# Fitting an antibody to the charged helices of a replication initiation protein

How does a binder grip a surface where positive and negative charges sit side by side? This site, on a replication initiation protein from Gammaproteobacteria, mixes lysines and arginines with aspartate and glutamate, leaving only small nonpolar patches between them. Covering a charge costs it water, so an antibody has to offer polar partners while still fitting the shape of the helices and loops.

The target sequence, possibly a single domain: MQPYLVHLNQRFTTYELKRIADLTSTHSIRLFELLQQFRSTGFYRVSVAEFRELLELGPSYERYSNLKLKVIDPAIAELREKSGLLVELKTEKKGRAINRLTFTFRDDDQMK

The starting antibody Fv: VH: EVQLVQSGAEVKKPGASVKVSCKASGYTITDYDMYWVRQAPGQGLEWIGEIDPENGSTNFNEKFKSRATLTVDTSTSTAYLELSSLRSEDTAVYYCARDSKDSYWGQGTLVTVSS VL: DIQMTQSPSSLSASVGDRVTITCKASQNTDGAVAWFQQKPGKAPKGLIRSAYSLQSGVPSRFSGSGSGTDFTLTISSLQPEDFATYYCQQLDNDSATFGQGTKVEIK

Structure prediction before any mutation:
């Protein structure tokens, strides 16, 4: 009875489809998709290199400060405001470079 | 304490060049991009361009691309904007700013171009 | 290039008023939008980054909202020190563009 939803991602429940419906950034949608694969633990760890590939950034945002300021931070902000997903990020270094990202996340109890 | 301290006011004639400095302290200059903005009297903010201090790569507003040069001297933690072929409409306050979560701006440098 | 159009260009309001300034981008910004306050003779001061996120030391009466192409800065209860010009800025990988500014005058 909802033919326009047939072409959406088959992995999303009706609840998850509502949560992504207001998102406008592909970075936000992709981050939501990645985190939902681990919703039972609320924990997702990934290398910076693999994260960049999963978001299909190509040569853009290679400097980590730009990746964080222009991709990660806006995506986390939109997920909080539009999808009710509260996300925190911790980083780890290898030498001087940030090498690994650890996301912890939970649903906002206030359902926003 | 993060600070960006710019060079003093300049008066130039049309056709000359100006070089504005921006000395960074309180952080390692190669950690963040630096961008430049100007503001003509009574006008809004206009982005000139940005530089990655680690490798020297730049992006420019097309309006300035042929006349502007951005550089960084990492040994002195100082960024530079050079603007050539000056015209009277280049009269403005020029700002450097660090591209970071909390923004930090220089105090501004007035460049006056007059005959 | 993304163009940023602010409205209104100026407004007058009383202390305690709710003030709303809008900024429209010519195309989707991925939420990388900032807001700045500038007082006469001073450098701009950052208020909001990532459309929603208050910068350090910014009073909670300032808030940002919006997504896609439409963004809003709100001052929930205008204070005398909020007399200033406000600018939105979009950021992308290769460029940054400011809106033309909104001057807020206190009656």

Nothing here is measured in a lab: the structures are computed, and each effect is judged from those predictions.

Antibody residues carry HC (heavy chain) or LC (light chain) and are numbered sequentially along each chain. Residues without a prefix belong to the target. Each variant is built on the best design so far, the incumbent, and compared with it.

At the start, HC Asp33, HC Asp52 and HC Glu54 form salt bridges with Arg63, while HC Asp99 pairs with Lys70. The light chain reaches from the Thr24 loop across Pro74, Ala77 and Glu81, and also touches Ser60 and Tyr61.

## 1. What do HC D33N, HC P53I and LC Y52L do together?

Result: A large predicted loss, so the starting design stays.

In the incumbent, HC Asp33 in CDR-H1 pairs with Arg63 and hydrogen-bonds to Asn66. HC Pro53 in CDR-H2 grazes Arg63, and LC Tyr52 in CDR-L2 rests on Ala77 and Glu81. The edits remove a charge, a backbone constraint and an aromatic ring at once. The variant has no reliable placement on the target, and the blame cannot be divided from this comparison.

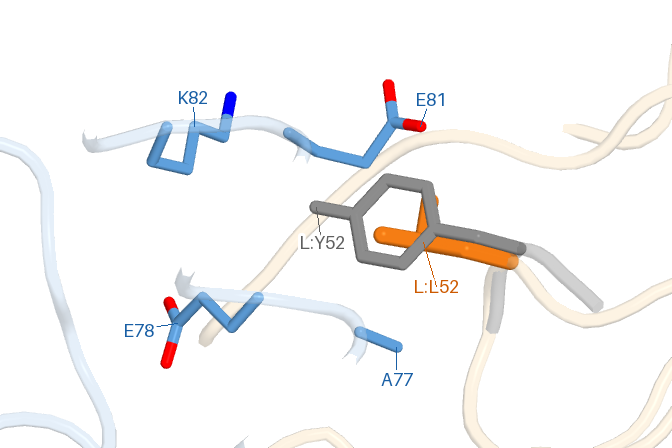
LC Y52L, overlaid on the incumbent's pose near Ala77, Glu78, Glu81 and Lys82, with the old side chain gray, the new one orange and target residues blue. Only one of the repeated predictions is pictured each time, with dashes for its possible hydrogen bonds; only those that persist from model to model count as bonds in the text.

## 2. How does the antibody respond to HC D31A, HC K101Y and LC N93L?

Result: Predicted affinity is essentially unchanged, and the edits are not kept.

HC Asp31 in CDR-H1 hydrogen-bonds to Arg63 through its backbone. Alanine preserves that bond and adds one to Ser65, suggesting that the acid is dispensable. In CDR-H3, HC Lys101 brushes Leu69, and tyrosine makes only glancing contact with Leu69 and Asp73. In CDR-L3, leucine gives up the close packing of LC Asn93 on Ser60 and Tyr61, along with its hydrogen bond to the Tyr61 backbone. Small effects may be cancelling.

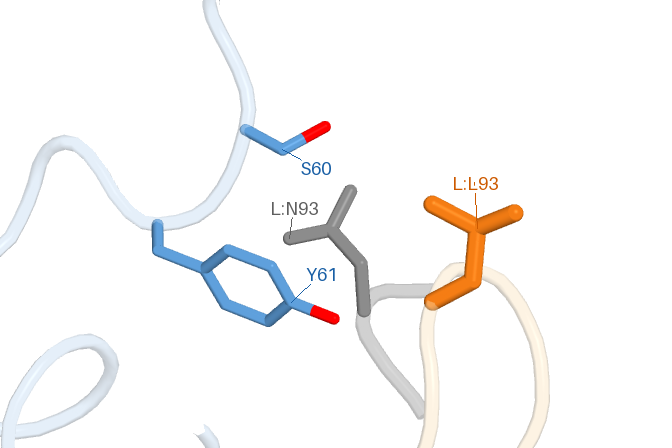
LC N93L beside Ser60 and Tyr61.

## 3. What does HC P53I do alone?

Result: Affinity is expected to fall sharply, and the incumbent stands.

HC Pro53 only skims Arg63, and isoleucine makes no consistent contact, which hardly explains so large an effect. However, the proline sits between HC Asp52 and HC Glu54, both partners of Arg63. Its ring probably holds the loop in a shape that aims those acids at the arginine.

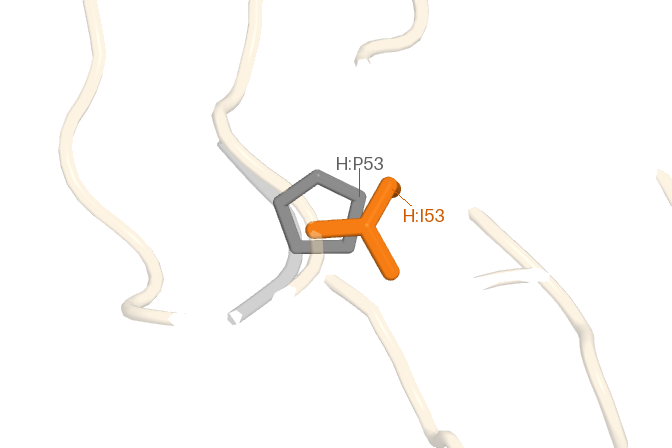
HC P53I, with the old binder overlaid on the new pose and no target residue near enough to draw.

## 4. What follows from HC E54Y, LC N28D and LC Y52D?

Result: The trio brings a large predicted loss and is discarded.

HC E54Y removes an acid that pairs with Arg63. LC Asn28 in CDR-L1 hydrogen-bonds to the Thr24 backbone, and aspartate lacks its donor group. LC Y52D replaces the ring on Ala77 and Glu81 with a negative charge near target glutamates. Any of these could hurt, and no dependable pose emerges to separate them.

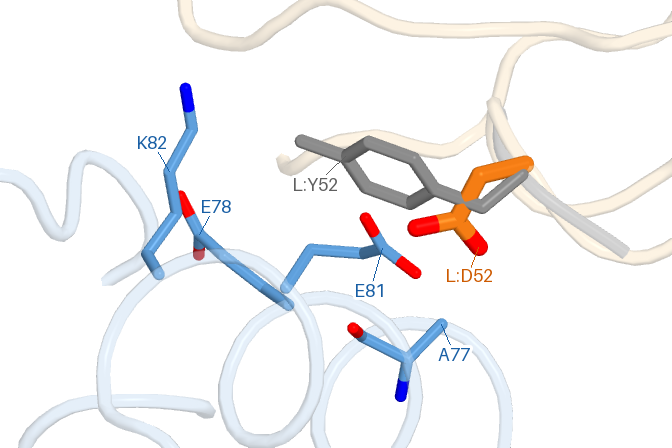
LC Y52D, overlaid on the incumbent's pose near Ala77, Glu78, Glu81 and Lys82.

## 5. What does LC Y52L do alone?

Result: This edit is expected to reduce affinity greatly, so the tyrosine stays.

LC Tyr52 lies against Ala77 and Glu81, and with leucine the complex no longer settles convincingly. A broad ring with a polar tip plausibly suits this half-nonpolar, half-charged helix face better than a shorter aliphatic group. Variant 1 therefore contains at least two edits that are each damaging alone.

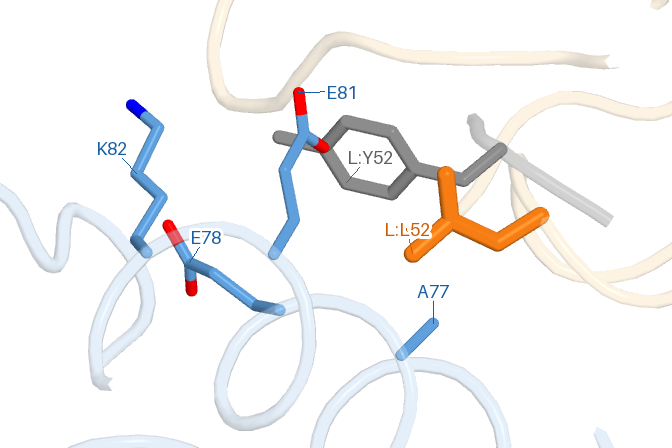
LC Y52L with Ala77, Glu78, Glu81 and Lys82.

## 6. What happens with HC S100R and LC D92P?

Result: Another large predicted loss, and neither edit is retained.

HC Ser100 in CDR-H3 lightly touches Leu69, while LC Asp92 in CDR-L3 skims Tyr61 and Lys70. The variant's position is too uncertain to read new contacts. Arginine may crowd the helix and proline may distort its loop. Both edits also make the antibody more positive near Lys70, though neither is tested alone.

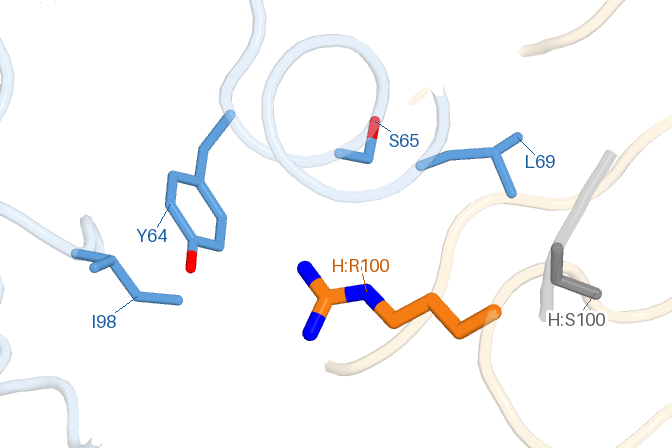
HC S100R with Tyr64, Ser65, Leu69 and Ile98.

## 7. How does LC G31V fare?

Result: Predicted affinity drops steeply, leaving the incumbent in place.

LC Gly31 in CDR-L1 makes only faint contact with Pro74. With valine, no trustworthy bound arrangement is found. Valine branches right beside the backbone, so it may crowd its neighbours or resist the shape this loop needs.

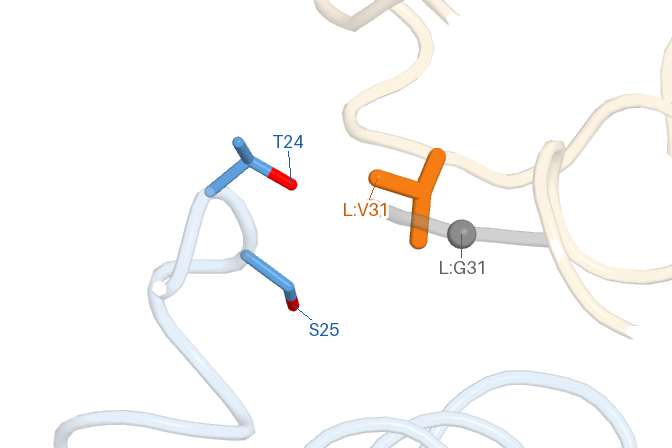
LC G31V with Thr24 and Ser25.

## 8. What comes of HC D31A, HC K101M and LC N28D?

Result: The combination is expected to weaken binding severely and is set aside.

HC D31A is tolerated in variant 2, as is replacing HC Lys101, which only brushes Leu69. Suspicion therefore falls on LC N28D, shared with variant 4, which could break the hydrogen bond to the Thr24 backbone. That remains an inference, since the pose is unreliable and methionine at HC 101 is also new.

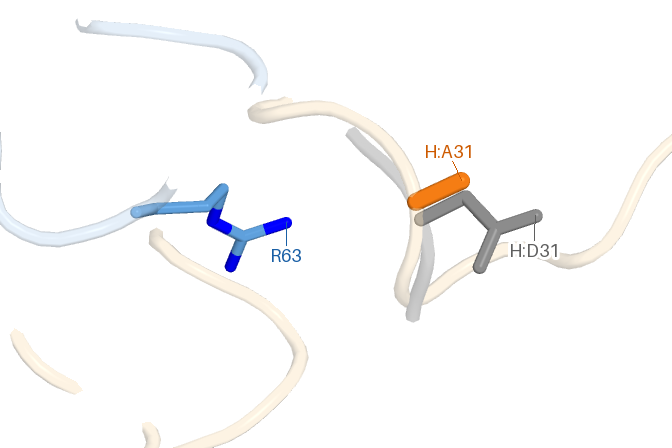
HC D31A beside Arg63.

## 9. What is the effect of HC D33R?

Result: The charge reversal gives a large predicted loss, and the aspartate stays.

HC Asp33 forms a salt bridge with Arg63 and a hydrogen bond with Asn66. Arginine would put a longer, positive side chain against Arg63, and the variant finds no credible docking. Repulsion and crowding are both likely contributors.

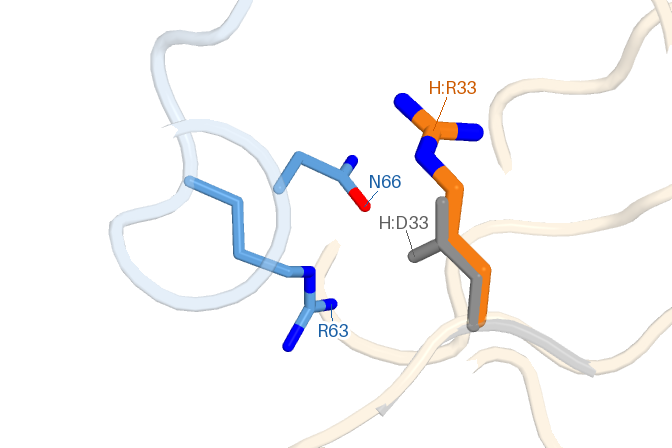
HC D33R, overlaid on the incumbent's pose near Arg63 and Asn66.

## 10. What about HC D31G, HC S100T and LC A32L?

Result: Together they are expected to cut affinity sharply, so none carries forward.

Glycine could keep the backbone bond from HC Asp31 to Arg63, but may loosen the loop. Threonine adds a branch where HC Ser100 grazes Leu69. Leucine adds considerable bulk where LC Ala32, in CDR-L1, just reaches Lys70 and Pro74. Overfilling is plausible, but without a well-defined pose the cause stays open.

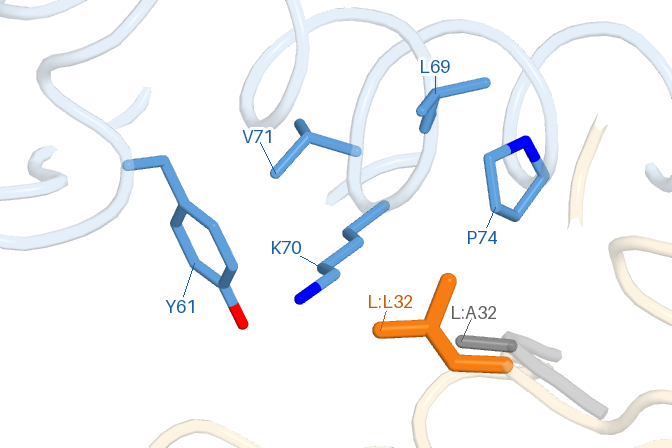
LC A32L, overlaid on the incumbent's pose near Tyr61, Leu69, Lys70, Val71 and Pro74.

## 11. How does HC P53Q compare?

Result: A clear predicted loss, though milder than with isoleucine. The proline stays.

Glutamine gives up the light touch on Arg63 and finds no stable partner. Elsewhere, LC Tyr52 gains packing on Glu78, which evidently does not compensate. With polar and nonpolar replacements both faring worse, proline's control of the backbone looks like the property that matters.

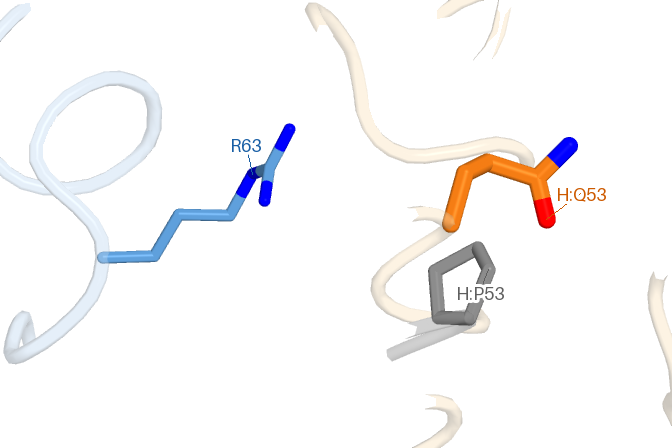
HC P53Q beside Arg63.

## 12. How does LC G31M fare?

Result: The edit is expected to enhance affinity, and this variant becomes the incumbent.

Where glycine grazes Pro74, methionine packs against Glu78. The surroundings adjust too: LC Asp30 hydrogen-bonds to the Thr26 backbone, and the backbone of framework residue LC Gly66 bonds to Lys82, while LC Ser67 leaves Thr24. Unlike valine, methionine is slim near the backbone and flexible further out, which probably lets it reach the helix without crowding the loop.

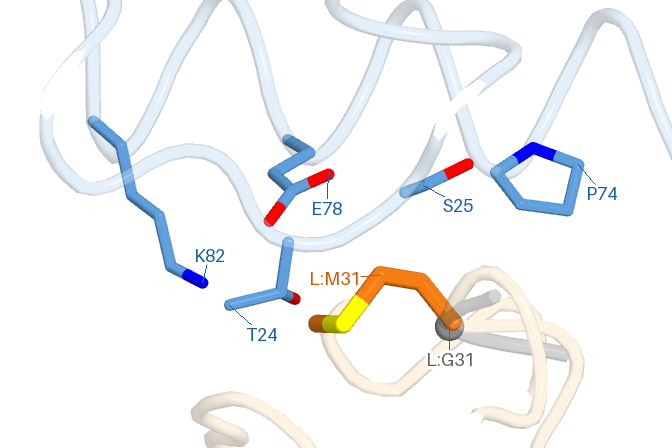
LC G31M with Thr24, Ser25, Pro74, Glu78 and Lys82.

## 13. What do HC N55K and LC L91Y do together?

Result: The pair gives a predicted gain, and both edits carry forward.

HC Asn55 in CDR-H2 has no consistent partner, whereas lysine reaches Glu62 to form a salt bridge. In CDR-L3, LC Leu91 merely brushes Lys70, whereas tyrosine packs on both Leu69 and Lys70. A lysine's hydrocarbon stem makes a good seat for a ring.

Nearby, LC Arg49 packs on Leu69 and LC Asp92 hydrogen-bonds to Tyr61, while LC Asn93 loses its bond to the Tyr61 backbone. Both edits add sensible contacts, so neither can claim the gain alone.

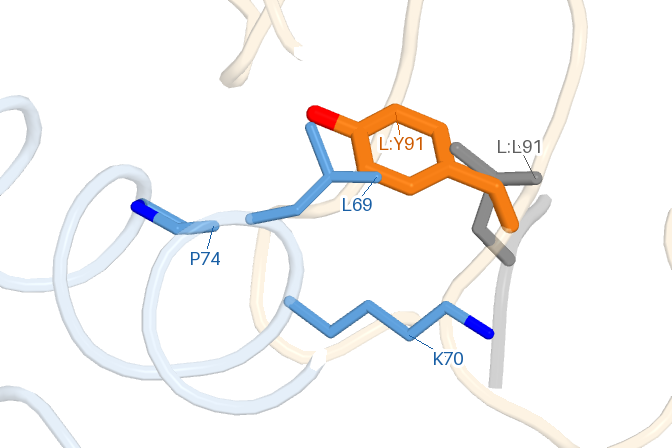
LC L91Y with Leu69, Lys70 and Pro74.

## 14. What follows from HC K101D, LC A32V and LC A96Y?

Result: Predicted affinity rises, making this the new incumbent.

Valine at LC 32 turns alanine's faint contact with Lys70 and Pro74 into real packing. In CDR-L3, LC Ala96 has no steady contact, but tyrosine both packs on Lys70 and hydrogen-bonds to it. HC K101D trades one like-charge pairing for another: the lysine sits near Lys68, the aspartate near Asp73. Meanwhile LC Asp30 loses its hydrogen bonds to Ser25 and Thr26.

A closer fit around Lys70 is the likeliest explanation, although no edit is isolated.

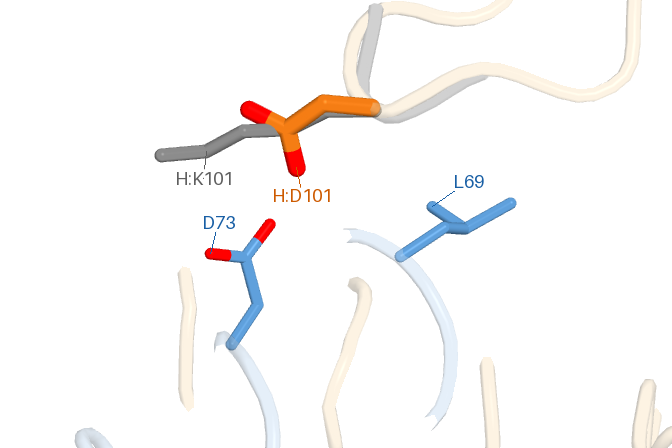
HC K101D with Leu69 and Asp73.

## 15. What is the effect of LC S95P?

Result: The edit is expected to reduce affinity and is dropped.

Neither serine nor proline at this CDR-L3 position holds a contact with the target, yet LC Asn93 loses its packing on Tyr61. The effect appears indirect, with proline probably reshaping a loop whose other residues meet Tyr61 and Lys70.

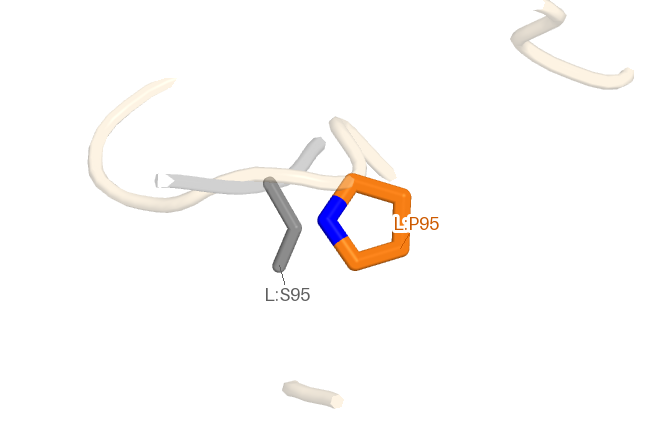
LC S95P, with no target residue near enough to draw.

## 16. What does LC S53T do?

Result: The prediction hardly moves, and the incumbent keeps its serine.

LC Ser53 in CDR-L2 skims Ala77 and Arg80, and threonine skims only Ala77. At this edge of the interface, an extra methyl group seems to find little to bury.

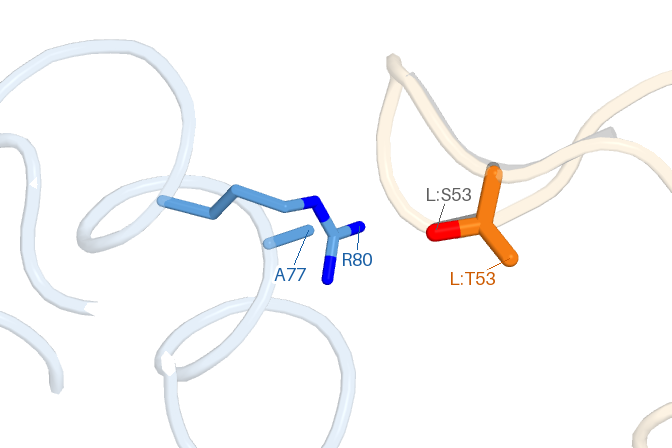
LC S53T with Ala77 and Arg80.

## 17. What happens with HC S100G and LC Y52I?

Result: A clear predicted loss, so neither edit is kept.

Locally little changes: glycine still grazes Leu69, and isoleucine still packs on Ala77 and Glu81. Elsewhere, HC Asp99 loses its salt bridge with Lys70, and the backbone bonds from HC Asp31 to Arg63 and from LC Gly66 to Lys82 disappear. HC Asp101 gains packing on Lys68. A looser CDR-H3 or the missing aromatic ring could each shift the fit.

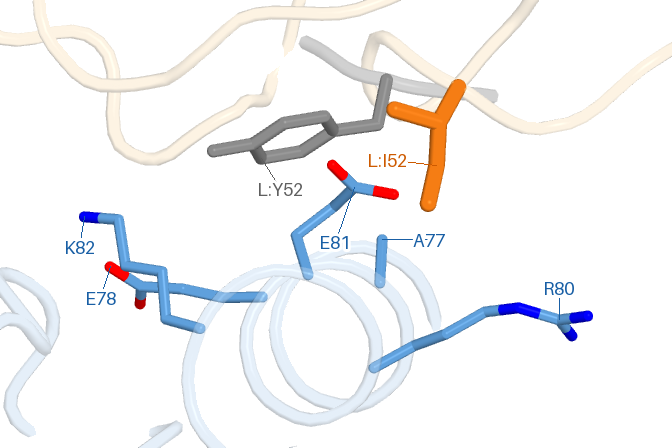
LC Y52I with Ala77, Glu78, Arg80, Glu81 and Lys82.

## What does this target want from a binder?

The best design is variant 14, which carries HC N55K and K101D with LC G31M, A32V, L91Y and A96Y. Its modelled interface is confident, and its predicted gain over the start is large.

Its sequence: VH: EVQLVQSGAEVKKPGASVKVSCKASGYTITDYDMYWVRQAPGQGLEWIGEIDPEKGSTNFNEKFKSRATLTVDTSTSTAYLELSSLRSEDTAVYYCARDSDDSYWGQGTLVTVSS VL: DIQMTQSPSSLSASVGDRVTITCKASQNTDMVVAWFQQKPGKAPKGLIRSAYSLQSGVPSRFSGSGSGTDFTLTISSLQPEDFATYYCQQYDNDSYTFGQGTKVEIK

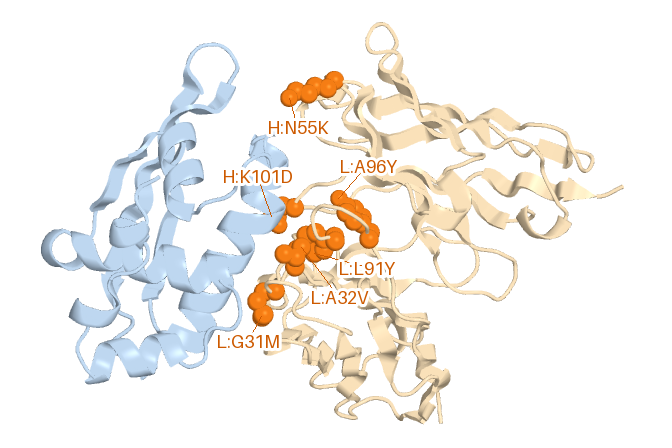
The final complex, with the target pale blue, the binder pale orange and the side chains that differ from the start as orange spheres.

The predictions favor matched charges on the heavy chain: acids at HC 33 and HC 52 for Arg63, an acid at HC 99 for Lys70, and lysine at HC 55 for Glu62. Proline at HC 53 appears to support that arrangement. HC 31 contributes through its backbone, and HC Asp101 remains an unresolved mismatch beside Asp73.

On the light chain, they favor close packing with some polarity. Tyrosines at LC 91 and LC 96 and valine at LC 32 surround Lys70, though each arrives alongside other edits. Single edits give firmer support to a long, unbranched methionine at LC 31 against Glu78, and to tyrosine at LC 52 over Ala77 and Glu81. Asparagine at LC 28 is probably worth keeping for the Thr24 backbone.

The predictions disfavor a positive charge facing Arg63, a branched valine at LC 31, replacing HC Pro53 or LC Tyr52, and proline at LC 95. Positions that scarcely touch the target still deserve care, because they may set the shape of the loops that do.